User: The target is the bacterial mutator protein MutT4: MTDITVDLNGYCVNLRVAAIVTRGTEVLLCRPRGHDWWFLPGGRIKTNEDSHAALHRELTEEIGPGFEVIRPTVIVENFFDLDGTRFHELCTIYEVAWNGGELNGNPAEYEEVFAWFPREQLADIVLKPDFLKEPINNPQPGLQLIVNRDN

The starting binder is a nanobody: QVQLVESGGGLVQAGGSLRLSCAASGFKFRKYNFGWYRQAPGKQRELVAAIIYDVYKKYGDSVKGRFTISRGNAKNTVYLQMNSLSVEDTAVYYCARGHEAAPFGFGGEEPDYWGQGTQVTVSS

A model of the two together, with the target as the first chain:
């Protein structure tokens, strides 16, 4: 099995999952060490792997067991240019409940910092991509489709 | 502990080939993009090649068609195949990484960790 990423006509095309992991009114974000911006935990989907399985695999690696995958909540079609690379990305975002104690992924293998944020603090941080602040703060009961185009 | 260890450098005649390897350890290899940079004496370090998400490859203008970047995810290793070498390719070559959420390349982003480098010397 390999990550689903292809170079198609000058676009980096990939499939991803991400998680809105909650503990009460707080949401879990991660930050690469040495940077000052945050993103949702997750990763790329592999061939012959559904999005639920991919999310479970990624979270188990990153934060350890102690979570419950609730439902998919947002699908993002994301078109952006980052450092001269054009991306065409489909991301399935899941609602996830954290029921464990301290996060227990393997810190020695992680170059990421994890922290819990009250939802109201999101306005004061740099989140990438920024448009995710809206569905994090205002979850919908059904599945939401977001199309983002950076111009 | 993060490590990037380059090997495969050395002395080679012009027109020859070398393959550089960069062994990575201490982090989740598949969560990172990689690049090769080089620095010749008296010059600034420059990006030679980058590989984004295993598939998207970028090259400096002076090496296009001669150099190929690749990665072996099973071996946690990044490669640079260098063909048709010339004296102008003489430099210290560095392996570098950046998190997949912050791809680097010719747009000015910087890698977050660097290897110690390996010397490549091309004689005429």

Where does it sit?

Model: The site includes the target's helical glutamates E58, E61 and E62, strand residues such as C12, R16, R44 and T85, and loops bearing W37, F39, D83 and E111. Numbering is sequential along each chain, without an antibody scheme. None of these binders has been made or assayed; all structures and outcomes are computed.

User: Binder Y56, in CDR2, rests against target D7 and T85. Does Y56V make a weaker binder?

Model: Not weaker; it is predicted to be stronger, in fact. Valine keeps target T85 and trades D7 for C12, so a compact nonpolar group may suit this strand surface better than a long ring. This design becomes the parent, on which further swaps are made.

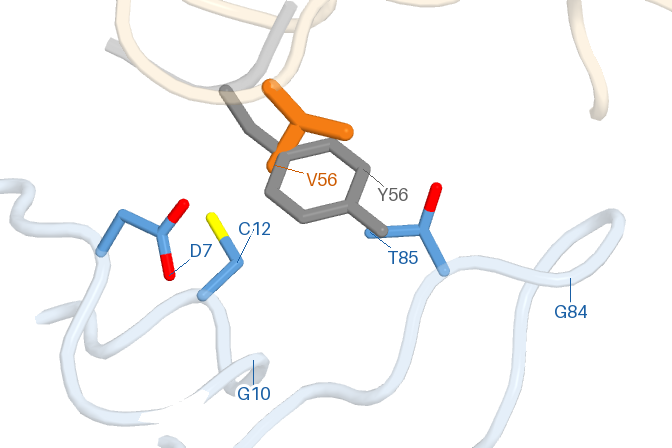
Y56V near target D7, C12 and T85, with the old side chain gray, the new one orange and target residues blue. Each close-up shows one of several predicted models, with close polar atoms joined by dashes; the text goes by what most predictions agree on, which may be fewer bonds.

User: Binder F104, in CDR3, only grazes target D83. Is the binder better or worse with F104R?

Model: Worse, by prediction. Arginine finds no lasting partner despite the nearby acid, and hydrogen bonds from binder G108 to target D83 and binder E109 to target H35 disappear. The phenylalanine may help shape the loop.

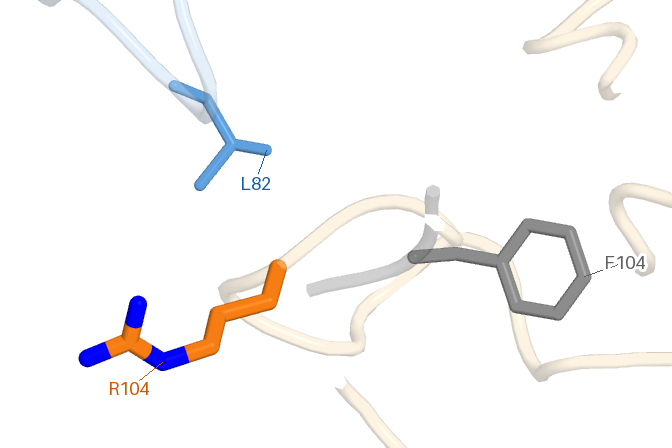
F104R near target L82, with the old binder overlaid on the new pose.

User: Binder F106, in the same loop, also just brushes target D83. Is F106H worth keeping?

Model: No, predicted binding declines. Histidine meets target K128 and the pose shifts. CDR3 picks up other contacts, but binder P103 leaves target L82 and the same two hydrogen bonds go. The more polar ring may favor a less suitable loop arrangement.

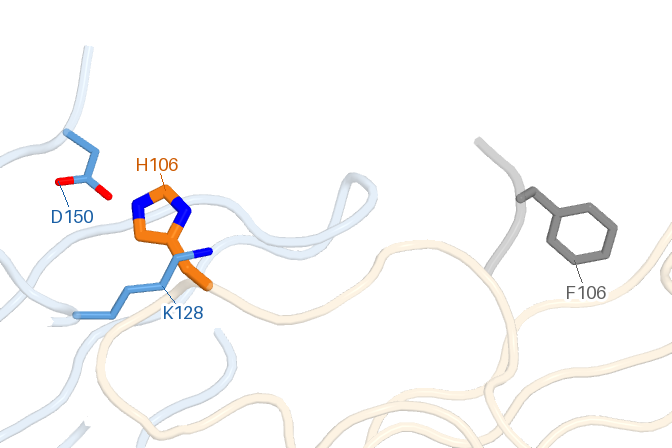
F106H near target K128 and D150, with the old binder overlaid on the new pose.

User: Binder K31, in CDR1, forms salt bridges with target E58 and E62 and a hydrogen bond to the backbone of target G42. Would K31N compromise the hold?

Model: Yes, the hold is expected to weaken. Asparagine makes no stable contact, the binder moves, and its K58 loses hydrogen bonds to target D83 and T85. A short, neutral side chain probably cannot replace lysine's reach and charge.

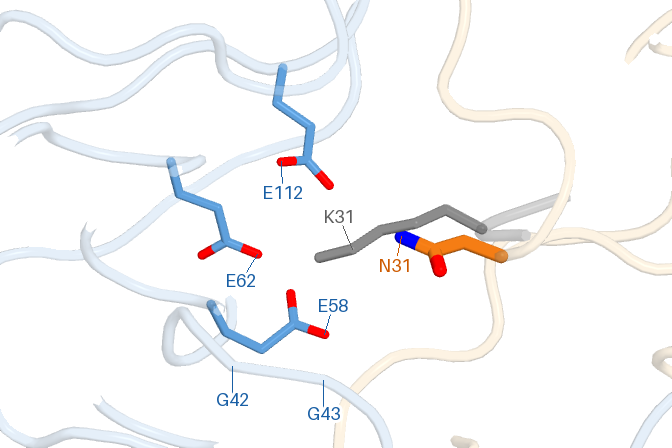
K31N beside target G42, E58 and E62.

User: Does K31S, replacing that same bridging lysine, make a weaker binder?

Model: Yes, a far weaker one in the prediction. Serine keeps none of lysine's contacts, the pose shifts, and binder H99 comes off target P32 and F39. Both swaps suggest that this acidic patch needs a long, positive side chain, and the parent retains K31.

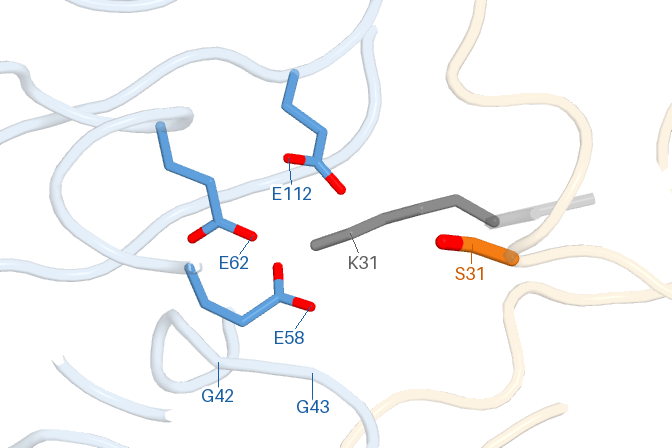
K31S beside target G42, E58 and E62.

User: Binder I52, in CDR2, has only glancing contact with target T85 and F87. Is I52V better or worse?

Model: Neither; modelled binding stays comparable. Valine skims the same residues, so the missing methyl group probably contributes little. Binder G107 gains a backbone hydrogen bond to target D83 without evident benefit, and the parent is unchanged.

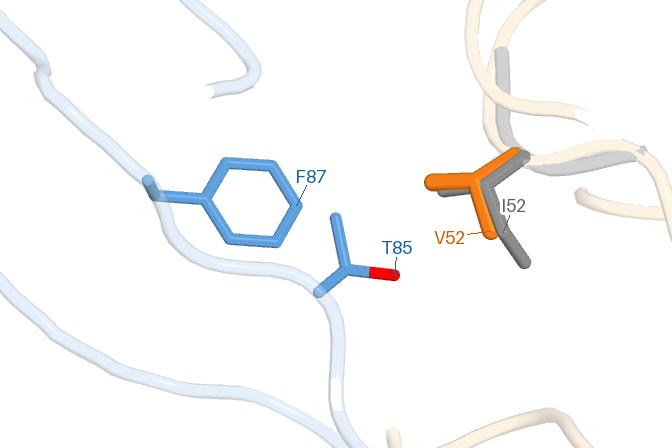
I52V next to target T85 and F87.

User: Binder D54, also in CDR2, has no consistent partner on the target. Is D54E worth adopting?

Model: Yes, predicted binding improves. Glutamate forms a salt bridge with target R44. Its extra methylene likely supplies the reach, apparently outweighing the like charge of target D3 nearby. The parent now carries Y56V+D54E.

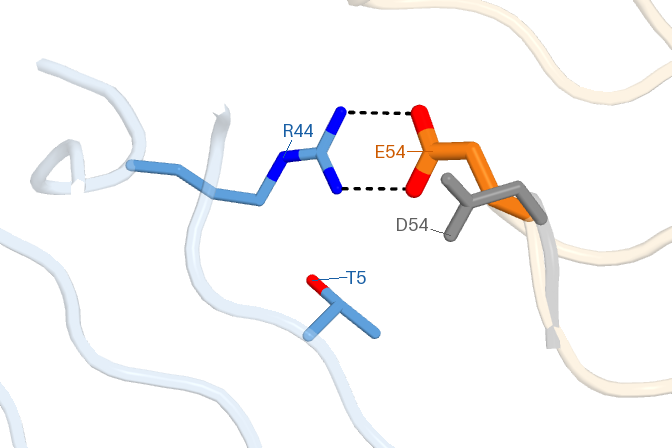
D54E near target T5 and R44.

User: Binder A102, in CDR3, lies against target W37. Would A102S loosen the hold?

Model: Yes, the computed hold is looser. Serine leaves target W37 and only brushes target K128, while binder K28 loses contact with target E109. A hydroxyl may be less suited than a plain methyl to the side of an aromatic ring.

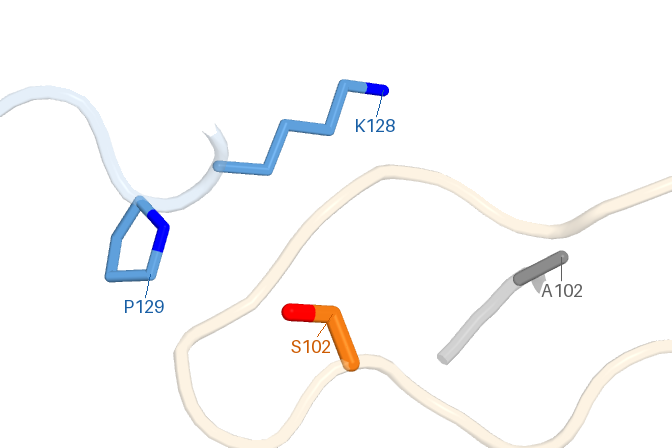
A102S near target K128 and P129, with the old binder overlaid on the new pose.

User: Its neighbor, binder A101, also touches target W37. Does A101F weaken the binder?

Model: No, it is predicted to strengthen it. Phenylalanine contacts target R16, W37 and F39, plausibly filling space that alanine leaves open among two rings and an arginine. Elsewhere, binder R30 gains a salt bridge to target E61, while binder A102 comes off W37. The parent becomes Y56V+D54E+A101F.

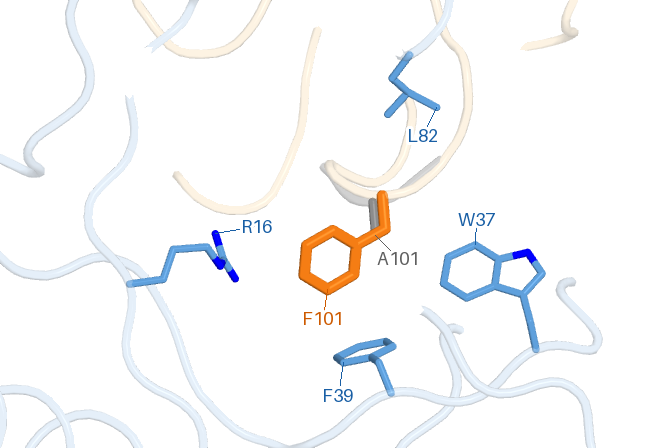
A101F among target R16, W37, F39 and L82.

User: Binder R30, in CDR1, pairs with target D3, E58 and E61, has a backbone hydrogen bond with target R44, and lies near the target's positive K46 and R57. Is R30A better or worse?

Model: Far worse, as modelled. Alanine loses the salt bridges and scarcely reaches target R44. Attraction to the acids seems to matter much more than any repulsion from the positive neighbors.

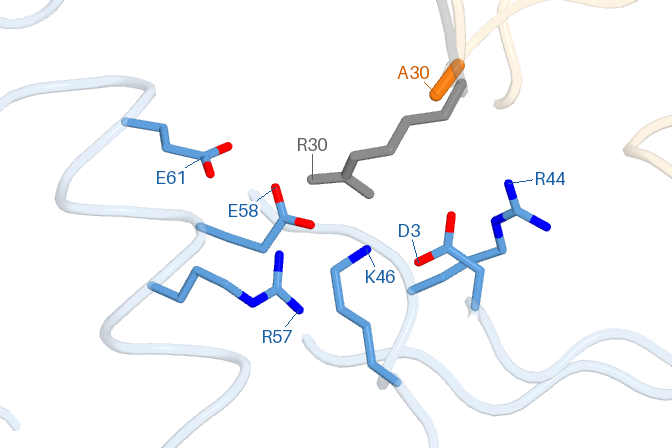
R30A amid target D3, R44, E58 and E61.

User: Binder F101 sits against target R16, W37 and F39. Is F101I worth keeping?

Model: No, predicted binding falls sharply. Isoleucine contacts target L82 instead, the pose shifts, and binder K28 and R30 lose salt bridges to target E62 and E61, respectively. A side chain that branches beside the backbone probably cannot fit where the flat ring does.

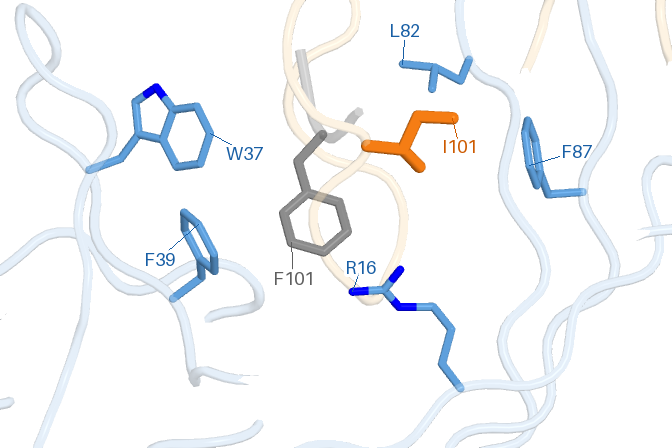
F101I with target R16, W37, F39 and L82.

User: Would F101V, replacing the same ring, compromise the hold?

Model: Yes, severely, according to the prediction. Valine makes only a backbone hydrogen bond to target R16. The binder moves, and its H99 loses target P32, W37 and F39. Valine branches like isoleucine and is shorter still, which fits the same explanation.

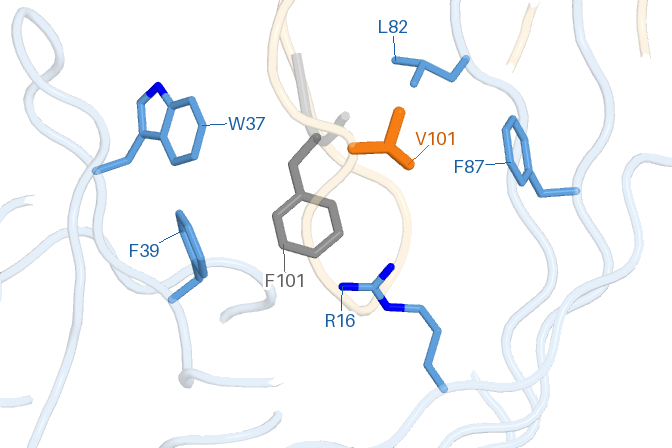
F101V with target R16, W37, F39 and L82.

User: Binder R97, in CDR3, lies along target E111 and forms a salt bridge with it. Does R97W make a weaker binder?

Model: Yes, it is expected to bind more weakly. Tryptophan hardly meets target E111. New contacts from binder A102 to target W37 and binder D112 to target H35 apparently do not make up for the lost charge pair.

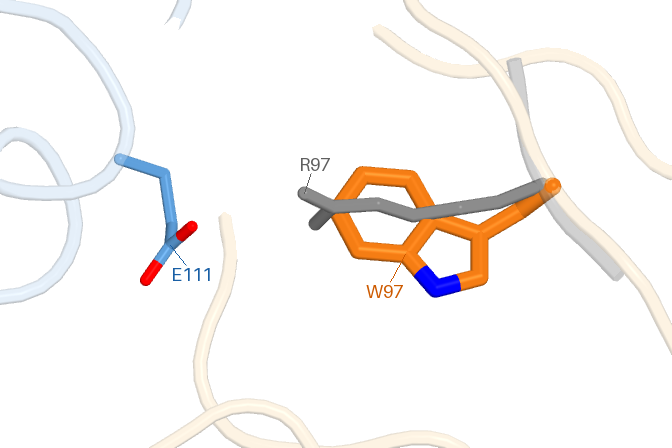
R97W beside target E111.

User: Binder P103, in CDR3, nestles against target L82 and D83. Is P103G better or worse?

Model: Neither; predicted binding is about the same. Glycine only skims those residues, and the salt bridge from binder K28 to target E62 goes. K28 instead engages target E109 and Y110, which may offset the losses. The parent keeps its proline.

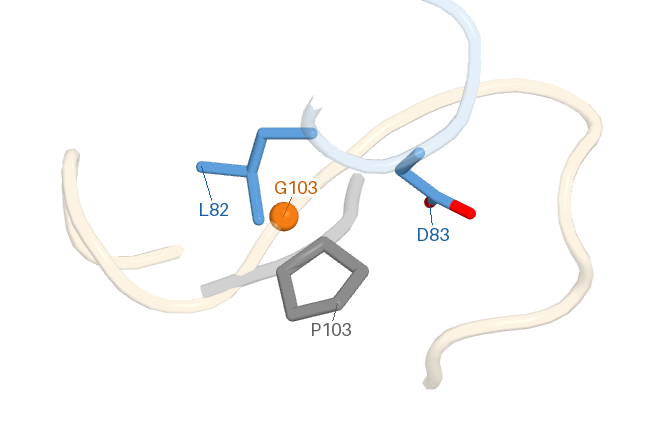
P103G next to target L82 and D83.

User: Back at binder F101, with its contacts to target R16, W37 and F39, is F101L worth adopting?

Model: No, computed binding declines. Leucine retains target W37 and F39 but loses R16. It branches farther from the backbone, which may explain why it costs less than isoleucine or valine, but it offers the arginine no aromatic face.

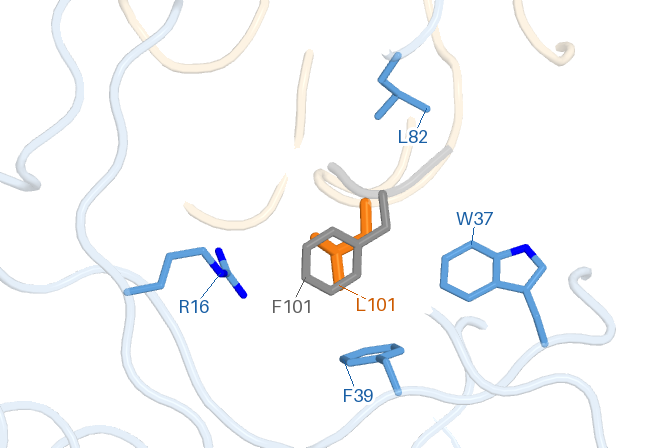
F101L among target R16, W37, F39 and L82.

User: Which design ranks highest overall?

Model: Y56V+D54E+A101F, which is predicted to bind far better than the start, with a confidently modelled interface. Its sequence is: QVQLVESGGGLVQAGGSLRLSCAASGFKFRKYNFGWYRQAPGKQRELVAAIIYEVVKKYGDSVKGRFTISRGNAKNTVYLQMNSLSVEDTAVYYCARGHEFAPFGFGGEEPDYWGQGTQVTVSS

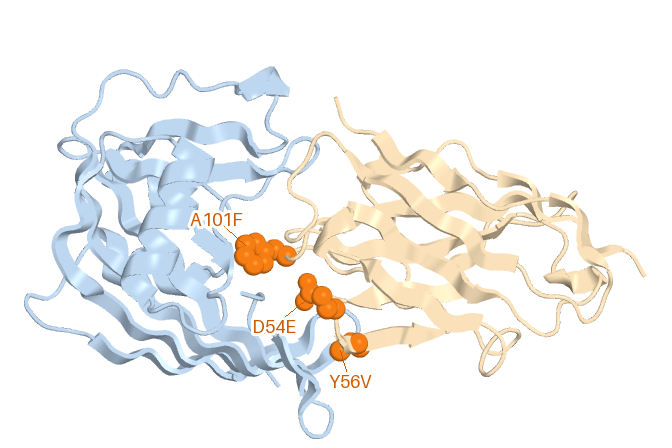
The whole complex, with the target pale blue, the binder pale orange and the Y56V+D54E+A101F side chains as orange spheres.

User: What does this target want from a binder?

Model: The predictions favor long, positive side chains facing its acids: binder R30 and K31 at the helical glutamates, and binder R97 at target E111. They also favor an aromatic ring at binder position 101, against target R16, W37 and F39. In CDR2, they prefer an acid at 54 long enough to reach target R44, and a compact nonpolar residue at 56.

Binder positions 52 and 103 tolerate the smaller residues tried, without a predicted gain. The predictions argue against removing the charge at binder 30, 31 or 97, and against replacing the ring at 101 with an aliphatic group, especially one branched beside the backbone. They also disfavor the more polar swaps tried at binder 102, 104 and 106, even where the original residue makes little contact with the target.